A surface of helices and loops that mixes oily side chains with charged ones sets a binder a problem in chemistry. Burying nonpolar groups is favorable, but any polar group buried alongside them gives up its water and needs a new partner. The site considered here, on a phage gp6-like head-tail connector protein, is such a surface, and the binder is a nanobody. The structures and outcomes that follow are all computer predictions, and none is a measurement.

The target sequence is: MMKEEVILELLKLQLGISTSIRDKILKSKIKSSISELKNVQGLKLNPERSDHVDFVVDYAAYRYKSGDVENMPRHLQWRLHNLIMGGAQ

The starting nanobody is: QVQLQESGGGLVQAGGSLRLSCAASGRTFGIKGMAWFRQTPGKEREFVAAIRWGDGTTLYADSVKGRLTISRGNAKNTVSLQMNVLKPDDTAVYYCAALVEPGGRSTFYWGQGTQVTVSS

A model of the two together, with the target as the first chain:
């Protein structure tokens, strides 16, 4: 299962955050990232796929760092496209 | 590819100690940190501890603070989890994880786990 709590700690490791002070905002970014990927971008998230988990972490990290930027950057768009099409690979 | 191998699990009585180890092998260039998680049957996987490679900063779950210590081993790409004053609630499969970031893309590798059983 893709669990928000596991993703939170992977995200904290990726971002270099060693405290729990930011947990609420990080969880918010994780939740919104998952929701967008599922409901807007059409990725059928599979918690058993490590590449899906890795992408959720990287996208949540991007959204946390960028604050005001709503649009997914090009390199993440291409990666997402490949994940959506990746059943053919 | 990175392979992670946990070791040091076993059966111990409550109040006892164990030392877990995790060794990373393969293409280990770019490891940024390692972590321990644990899981019991029927429950969700939970965070235990993490350590960053760059500055050595550690992070612990509240439930284990003061009893468990993560440290980097002298051997390359090895972490240890010293587990003291063990409780039956610490019974779980303990998984090692590693973050690798070649090219700015995060990849998390996971070990197969090692069983820790704490009897009352």
């Amino acid at each position: 299962m893709m669990k928000e709590e596991v993703i939170l700690e992977l995200l904290k490791l990726q971002l270099g955050i060693s405290t729990s002070i930011r947990d609420k905002i990080l969880k918010s970014k994780i939740k919104s990232s998952i929701s967008e990927l599922k409901n807007v971008q059409g990725l059928k998230l599979n918690p058993e796929r490590s590449d899906h988990v890795d992408f959720v972490v990287d996208y949540a990290a991007y959204r946390y760092k960028s604050g005001d930027v709503e649009n997914m950057p090009r390199h993440l768009q291409w990666r997402l496209h490949n994940l959506i099409m990746g059943g053919a690979q | 590819q990175v392979q992670l191998q946990e070791s040091g699990g076993g059966l111990v009585q409550a109040g006892g100690s164990l030392r877990l180890s995790c060794a990373a092998s393969g293409r280990t260039f770019g490891i940024k940190g390692m972590a321990w998680f644990r899981q019991t049957p029927g429950k969700e996987r939970e965070f235990v501890a993490a350590i960053r490679w760059g500055d050595g900063t550690t992070l612990y779950a509240d439930s284990v603070k003061g009893r468990l210590t993560i440290s980097r081993g002298n051997a390359k790409n090895t972490v240890s989890l010293q587990m003291n004053v063990l409780k039956p609630d610490d019974t779980a499969v303990y998984y090692c994880a590693a973050l690798v970031e070649p090219g700015g893309r995060s990849t998390f590798y996971w070990g197969q786990g090692t069983q820790v059983t704490v009897s009352s």

Residues are numbered sequentially along each chain, with no antibody numbering scheme. At the outset, the nanobody's framework residues Phe37, Phe47 and Trp110 lie against a target helix bearing Val6, Glu9 and Leu10, while its Glu44 meets the target's Lys3. The CDR2 loop covers the target from Lys12 to Ser18, and CDR3 stretches from the target's Leu13 and Gln14 across Asp54, Val57 and Asp58 to Arg79. Each variant carries one or more replacements in the nanobody and is compared with the baseline, the best design up to that point.

The replacement L99D, in CDR3, makes the modelled interaction far weaker. The nanobody's Leu99 rests against the target's Leu13 and Gln14, whereas with aspartate the model finds no reliable way to seat the binder. A likely reason is that a short, charged side chain gives up the nonpolar contact and is costly to strip of water beside a leucine.

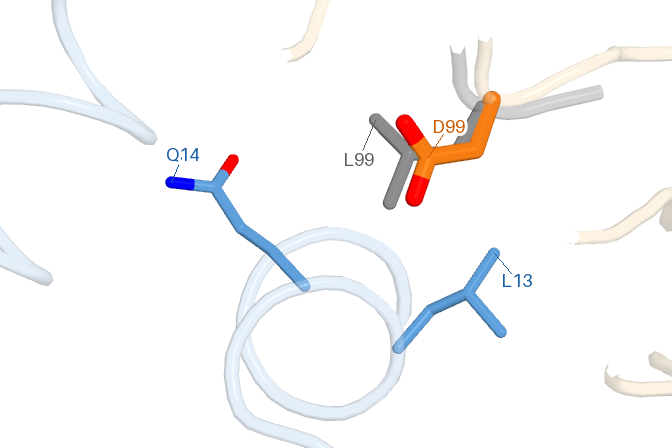
L99D is shown beside the target's Leu13 and Gln14, with the old side chain in gray, the new one in orange and target residues in blue. In every panel, a dashed line is a polar contact in that particular model; the text follows the consensus of the predictions, so the two can differ.

F108I, also in CDR3, ranks far lower than the baseline. The binder's Phe108 lies against the target's Leu10 and Val57, and its backbone forms a hydrogen bond with Asp54. The isoleucine variant has no dependable bound arrangement. Since both residues are hydrophobic, the result suggests that this spot needs the reach or flat face of the ring.

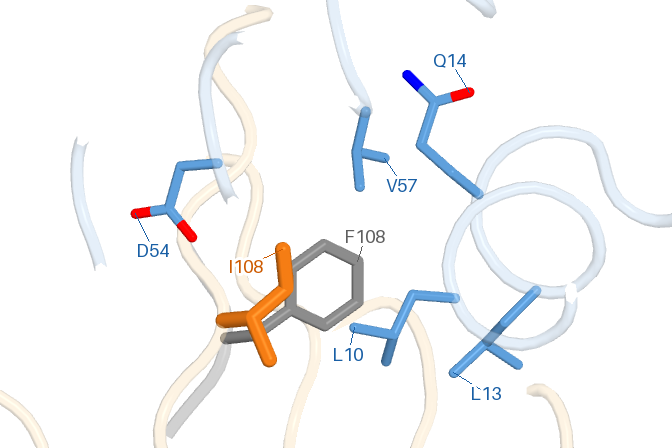
F108I is shown with the target's Leu10, Leu13, Gln14, Asp54 and Val57.

Next door, T107H is predicted to boost binding, and it becomes the baseline. Threonine only grazes the target's Asp54, and histidine does no more. An imidazole can donate a hydrogen bond and might suit an acidic neighbor, but the contacts themselves do not explain the gain.

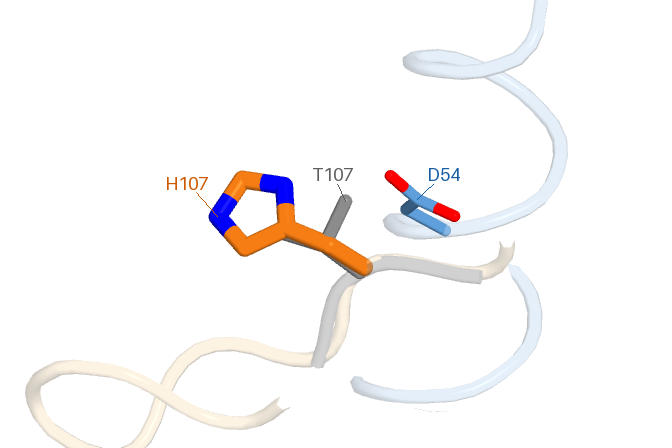
T107H is shown near the target's Asp54.

With G104L, the ranking is essentially unchanged. The glycine at this CDR3 position makes no lasting contact with the target, and leucine merely brushes the target's Asp58 and His75. There seems to be room for a side chain, but so light a touch brings no evident benefit, and the baseline keeps its glycine.

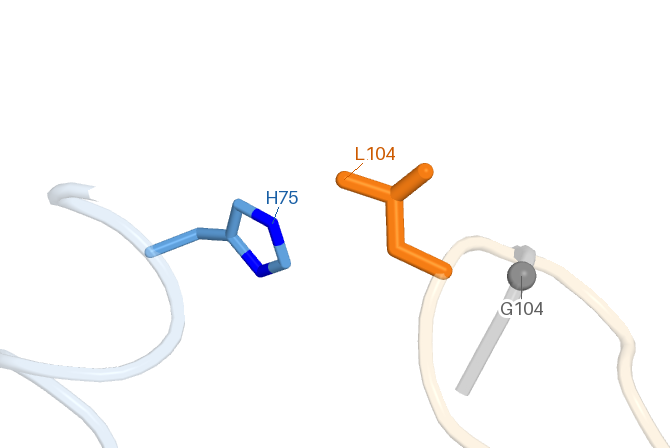
G104L is shown near the target's His75.

H107R is predicted to diminish binding, so histidine stays. Arginine might seem a natural partner for the target's Asp54, yet it skims that residue just as histidine does and forms no salt bridge. The contacts leave the loss unexplained, although they do show that placing opposite charges near each other does not ensure that they pair.

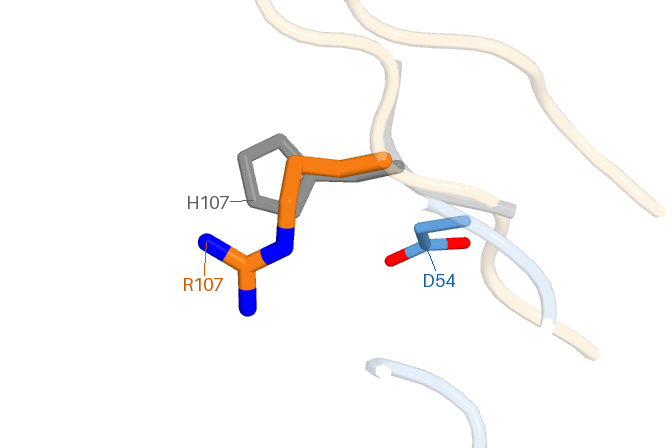
H107R is shown near the target's Asp54.

The modelled interaction gets much weaker with R105G. The binder's Arg105, in CDR3, packs against the target's Arg79 despite the closeness of their positive charges. Glycine removes that repulsion but also the packing, leaving only glancing contact with Asp58 and Arg79. Elsewhere, the binder's Leu59 settles against the target's Lys12, and its Ser106 gains a hydrogen bond to Gln14, without making up the loss. The packing is probably worth more than the repulsion costs, and glycine may also loosen the loop.

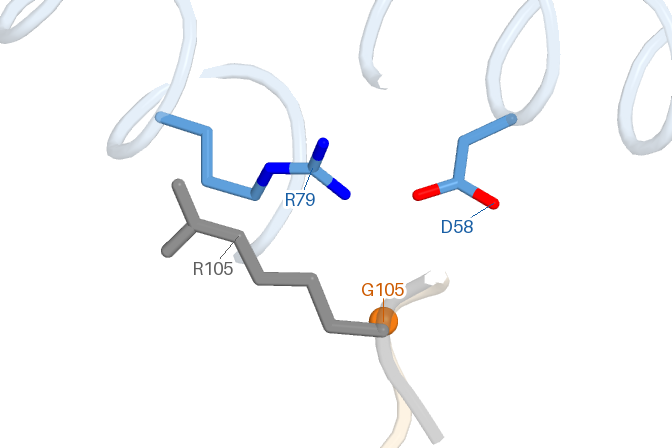
R105G is shown with the target's Asp58 and Arg79.

At the same position, R105W ranks about level with the baseline and is not adopted. Tryptophan preserves the packing on the target's Arg79 without the like charge, and the binder's Leu59 again meets the target's Lys12. Both an indole and a guanidinium group can lie flat against an arginine. Taken with the glycine result, this suggests that a large contact surface matters more here than charge.

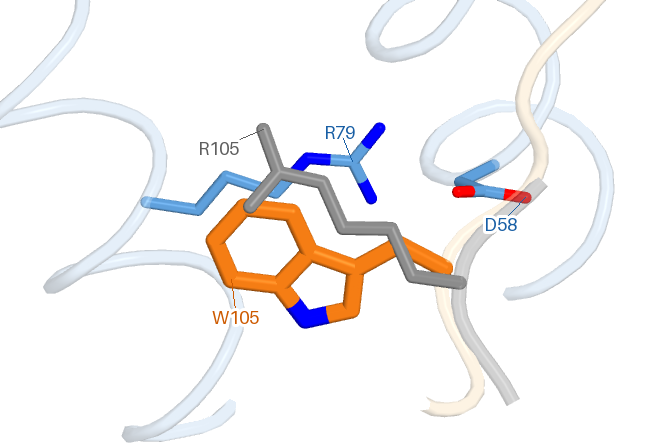
R105W is shown with the target's Asp58 and Arg79.

Combining E101Q and G104L, both in CDR3, makes the modelled interaction stronger, and the pair enters the baseline. Gln101 touches the target's Gln14 as lightly as the glutamate did, but Leu104 now packs against the target's His75, where glycine offered no steady contact. Removing a negative charge may help the loop settle near a surface that carries aspartates. However, G104L alone made no clear difference and E101Q is not tested alone, so the gain can be assigned only to the combination.

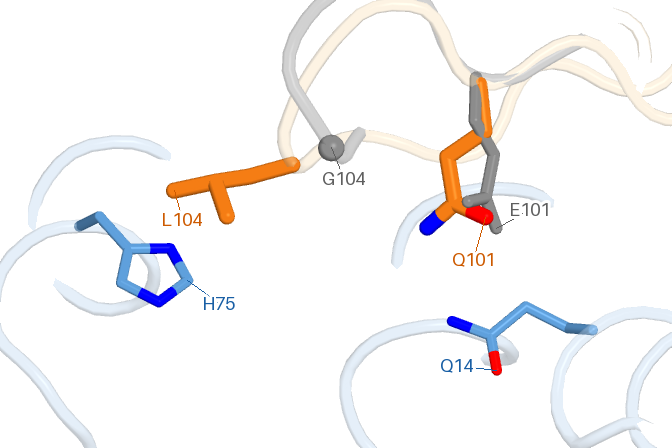
E101Q and G104L are shown with the target's Gln14 and His75.

S106G is predicted to diminish binding sharply. The binder's Ser106 hydrogen-bonds to the target's Asp58 through both its backbone and its hydroxyl, and glycine retains only the backbone bond. The binder's His107 gains a hydrogen bond to Asp54 and its Thr57 packs on Ser18, while its Glu44 loses a salt bridge with the target's Lys3. The small hydroxyl appears important, plausibly because it satisfies the carboxylate while holding CDR3 in place.

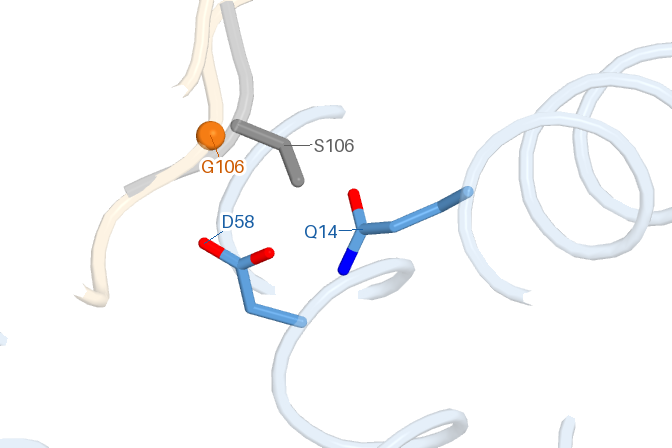
S106G is shown with the target's Gln14 and Asp58.

A variant carrying L104Q and S106Q ranks far lower. In the baseline, these positions supply the packing on the target's His75 and the hydrogen bonds to Asp58. With glutamine at both, the model cannot place the nanobody with any certainty. Glutamine can donate hydrogen bonds, but it may be too long to stand in for serine and too polar to stand in for leucine. The effects of the two replacements cannot be separated.

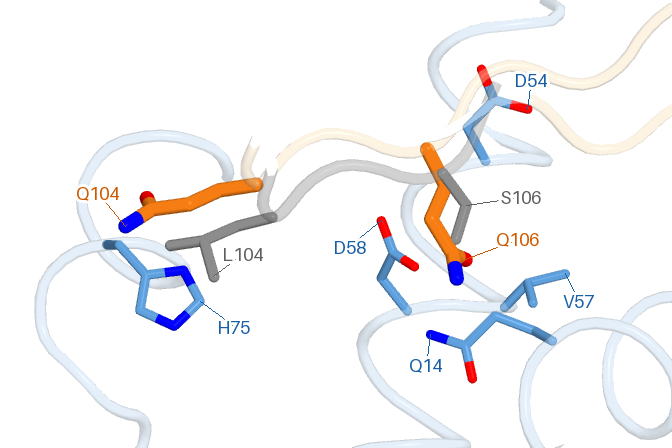
L104Q and S106Q are shown with the variant laid onto the earlier design's pose, near the target's Gln14, Asp54, Val57, Asp58 and His75.

With L99I, the modelled interaction becomes far weaker. Isoleucine still lies against the target's Leu13 and Gln14, and the binder's Lys32 gains a hydrogen bond to the Gln14 backbone. Farther away, however, the framework loses some of its hold: Glu44 gives up its packing and salt bridge with the target's Lys3, and Trp110 no longer rests on Leu10. Isoleucine branches closer to the backbone than leucine, and that difference may shift how the whole nanobody sits.

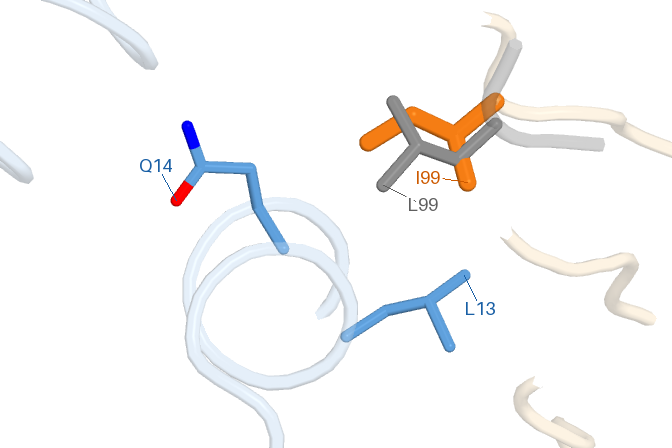
L99I is shown with the target's Leu13 and Gln14.

Pairing G33A, in CDR1, with L99I also ranks lower than the baseline. Gly33 grazes the target's Leu13, while alanine makes no steady contact, and Ile99 now packs on Leu13 but not Gln14. The bond from the binder's Lys32 to the Gln14 backbone reappears, but its Phe37 loses the target's Val6 and its Glu44 loses the salt bridge to Lys3. The drop is milder than with L99I alone, so alanine may offset some of the damage, though the contacts do not show how.

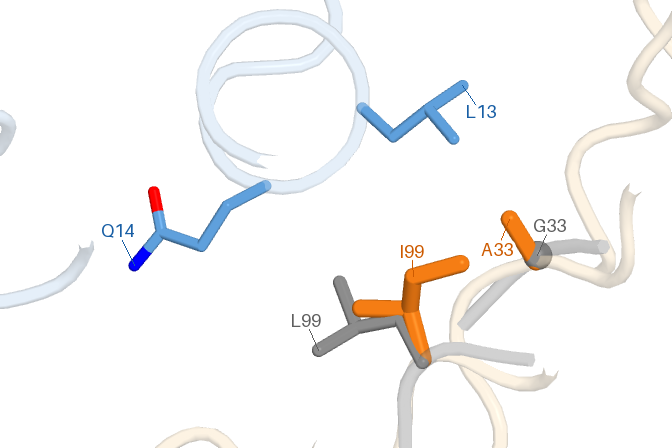
G33A and L99I are shown with the target's Leu13 and Gln14.

Together, T57G in CDR2 and L99Q are predicted to diminish binding greatly. In the baseline, the binder's Thr57 has only a faint contact with the target's Ser18, while Leu99 packs on Leu13 and Gln14. The variant yields no trustworthy bound structure. A polar amide at position 99 is the likelier cause, given the other results there, but a more flexible CDR2 could contribute.

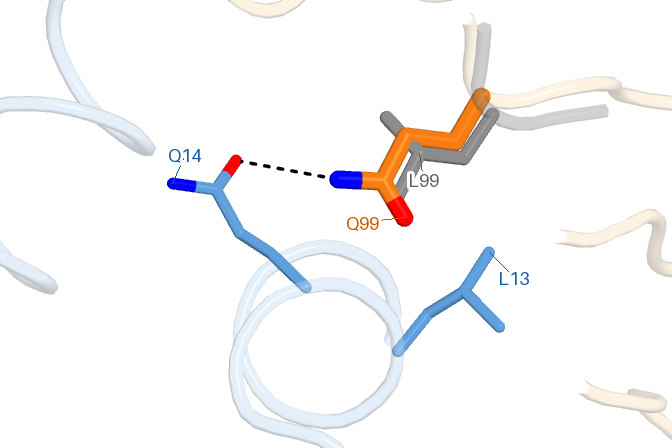
L99Q, from the variant that also carries T57G, is shown with the target's Leu13 and Gln14.

L59R, in CDR2, strengthens the modelled interaction and joins the baseline. Leucine packs against the target's Lys12 and Ser18. Arginine keeps that packing and adds a salt bridge with the target's Glu9, along with hydrogen bonds to the backbone of Glu9 and Ile17. Its long stem apparently does the work of leucine while its charged tip reaches polar partners. These gains seem to outweigh both the nearby positive charge of Lys12 and the loss of the salt bridge between the binder's Glu44 and the target's Lys3.

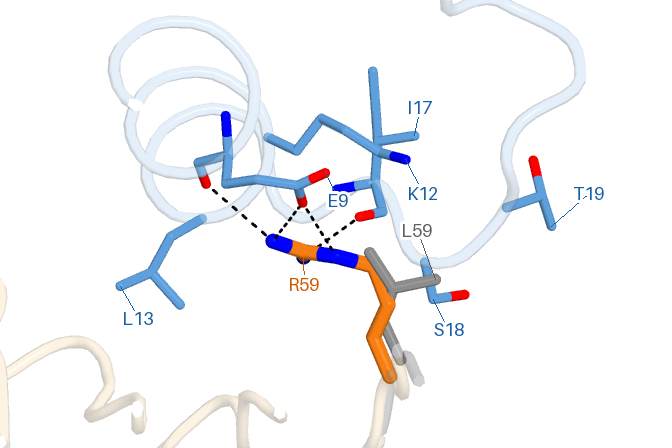
L59R is shown with the target's Glu9, Lys12, Leu13, Ile17, Ser18 and Thr19.

The combination of L99F and F108S ranks far below the baseline. Phe99 keeps contact with the target's Leu13 and Gln14 and extends to Leu10 and Val57, which Phe108 had covered. Ser108 retains the backbone bond to Asp54 and adds a side-chain hydrogen bond to it, but loses the ring's packing. The binder's Phe47 gains contact with the target's Glu5, and its Ser106 bonds to Gln14. Meanwhile, its Phe37 leaves Leu10, its Glu44 leaves Lys3, and its Arg59 loses the bond to the Ile17 backbone. Covering the same hydrophobic residues from another position appears to disturb the wider fit, though neither replacement can be blamed alone.

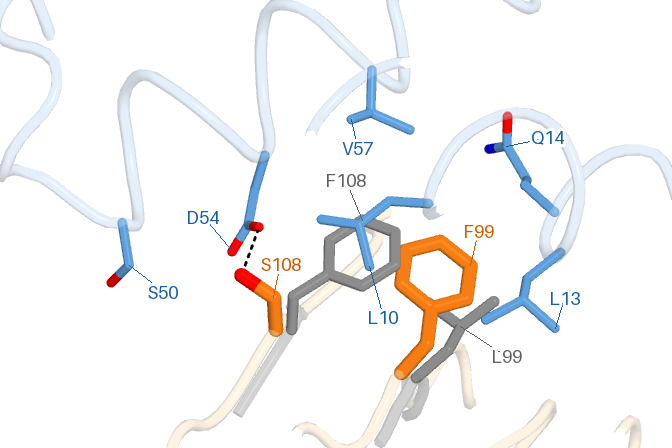
L99F and F108S are shown with the target's Leu10, Leu13, Gln14, Ser50, Asp54 and Val57.

Tried on the present baseline, R105W leaves predicted binding about where it was. Tryptophan again packs against the target's Arg79 and removes the pairing of like charges, with no clear advantage. The two large side chains appear interchangeable in both settings, and arginine is retained.

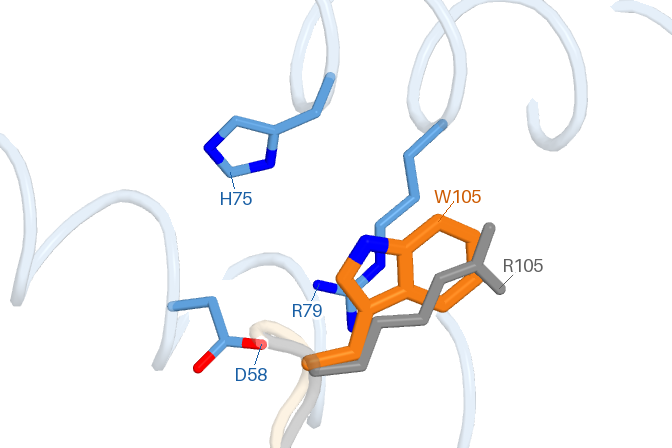
R105W is shown with the target's Asp58, His75 and Arg79.

The best design overall carries L59R, E101Q, G104L and T107H. It ranks far higher than the starting nanobody, and its interface is predicted with confidence.

Its sequence is: QVQLQESGGGLVQAGGSLRLSCAASGRTFGIKGMAWFRQTPGKEREFVAAIRWGDGTTRYADSVKGRLTISRGNAKNTVSLQMNVLKPDDTAVYYCAALVQPGLRSHFYWGQGTQVTVSS

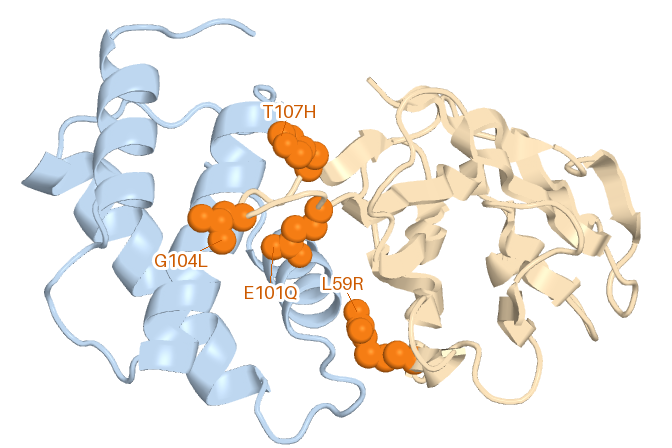
The final complex is shown with the target in pale blue, the binder in pale orange and the side chains that differ from the start as orange spheres.

The predictions favor a binder with a precisely shaped hydrophobic center: leucine at position 99 against the target's Leu13 and Gln14, and phenylalanine at 108 over Leu10, Asp54 and Val57. The framework's Phe37, Phe47 and Trp110 extend this contact along the helix bearing Val6, Glu9 and Leu10, although no variant tests them. Around the center, the model prefers serine at 106 to hydrogen-bond with the target's Asp58, arginine at 59 to reach Glu9 and the neighboring backbone, and a large side chain, arginine or tryptophan, at 105 against Arg79. Leucine at 104, packing on the target's His75, is favored in combination with glutamine at 101, and histidine at 107 is preferred for reasons the contacts do not reveal. The predictions argue against polar residues at 99, isoleucine at 99 or 108, glycine at 105 or 106, and arginine at 107.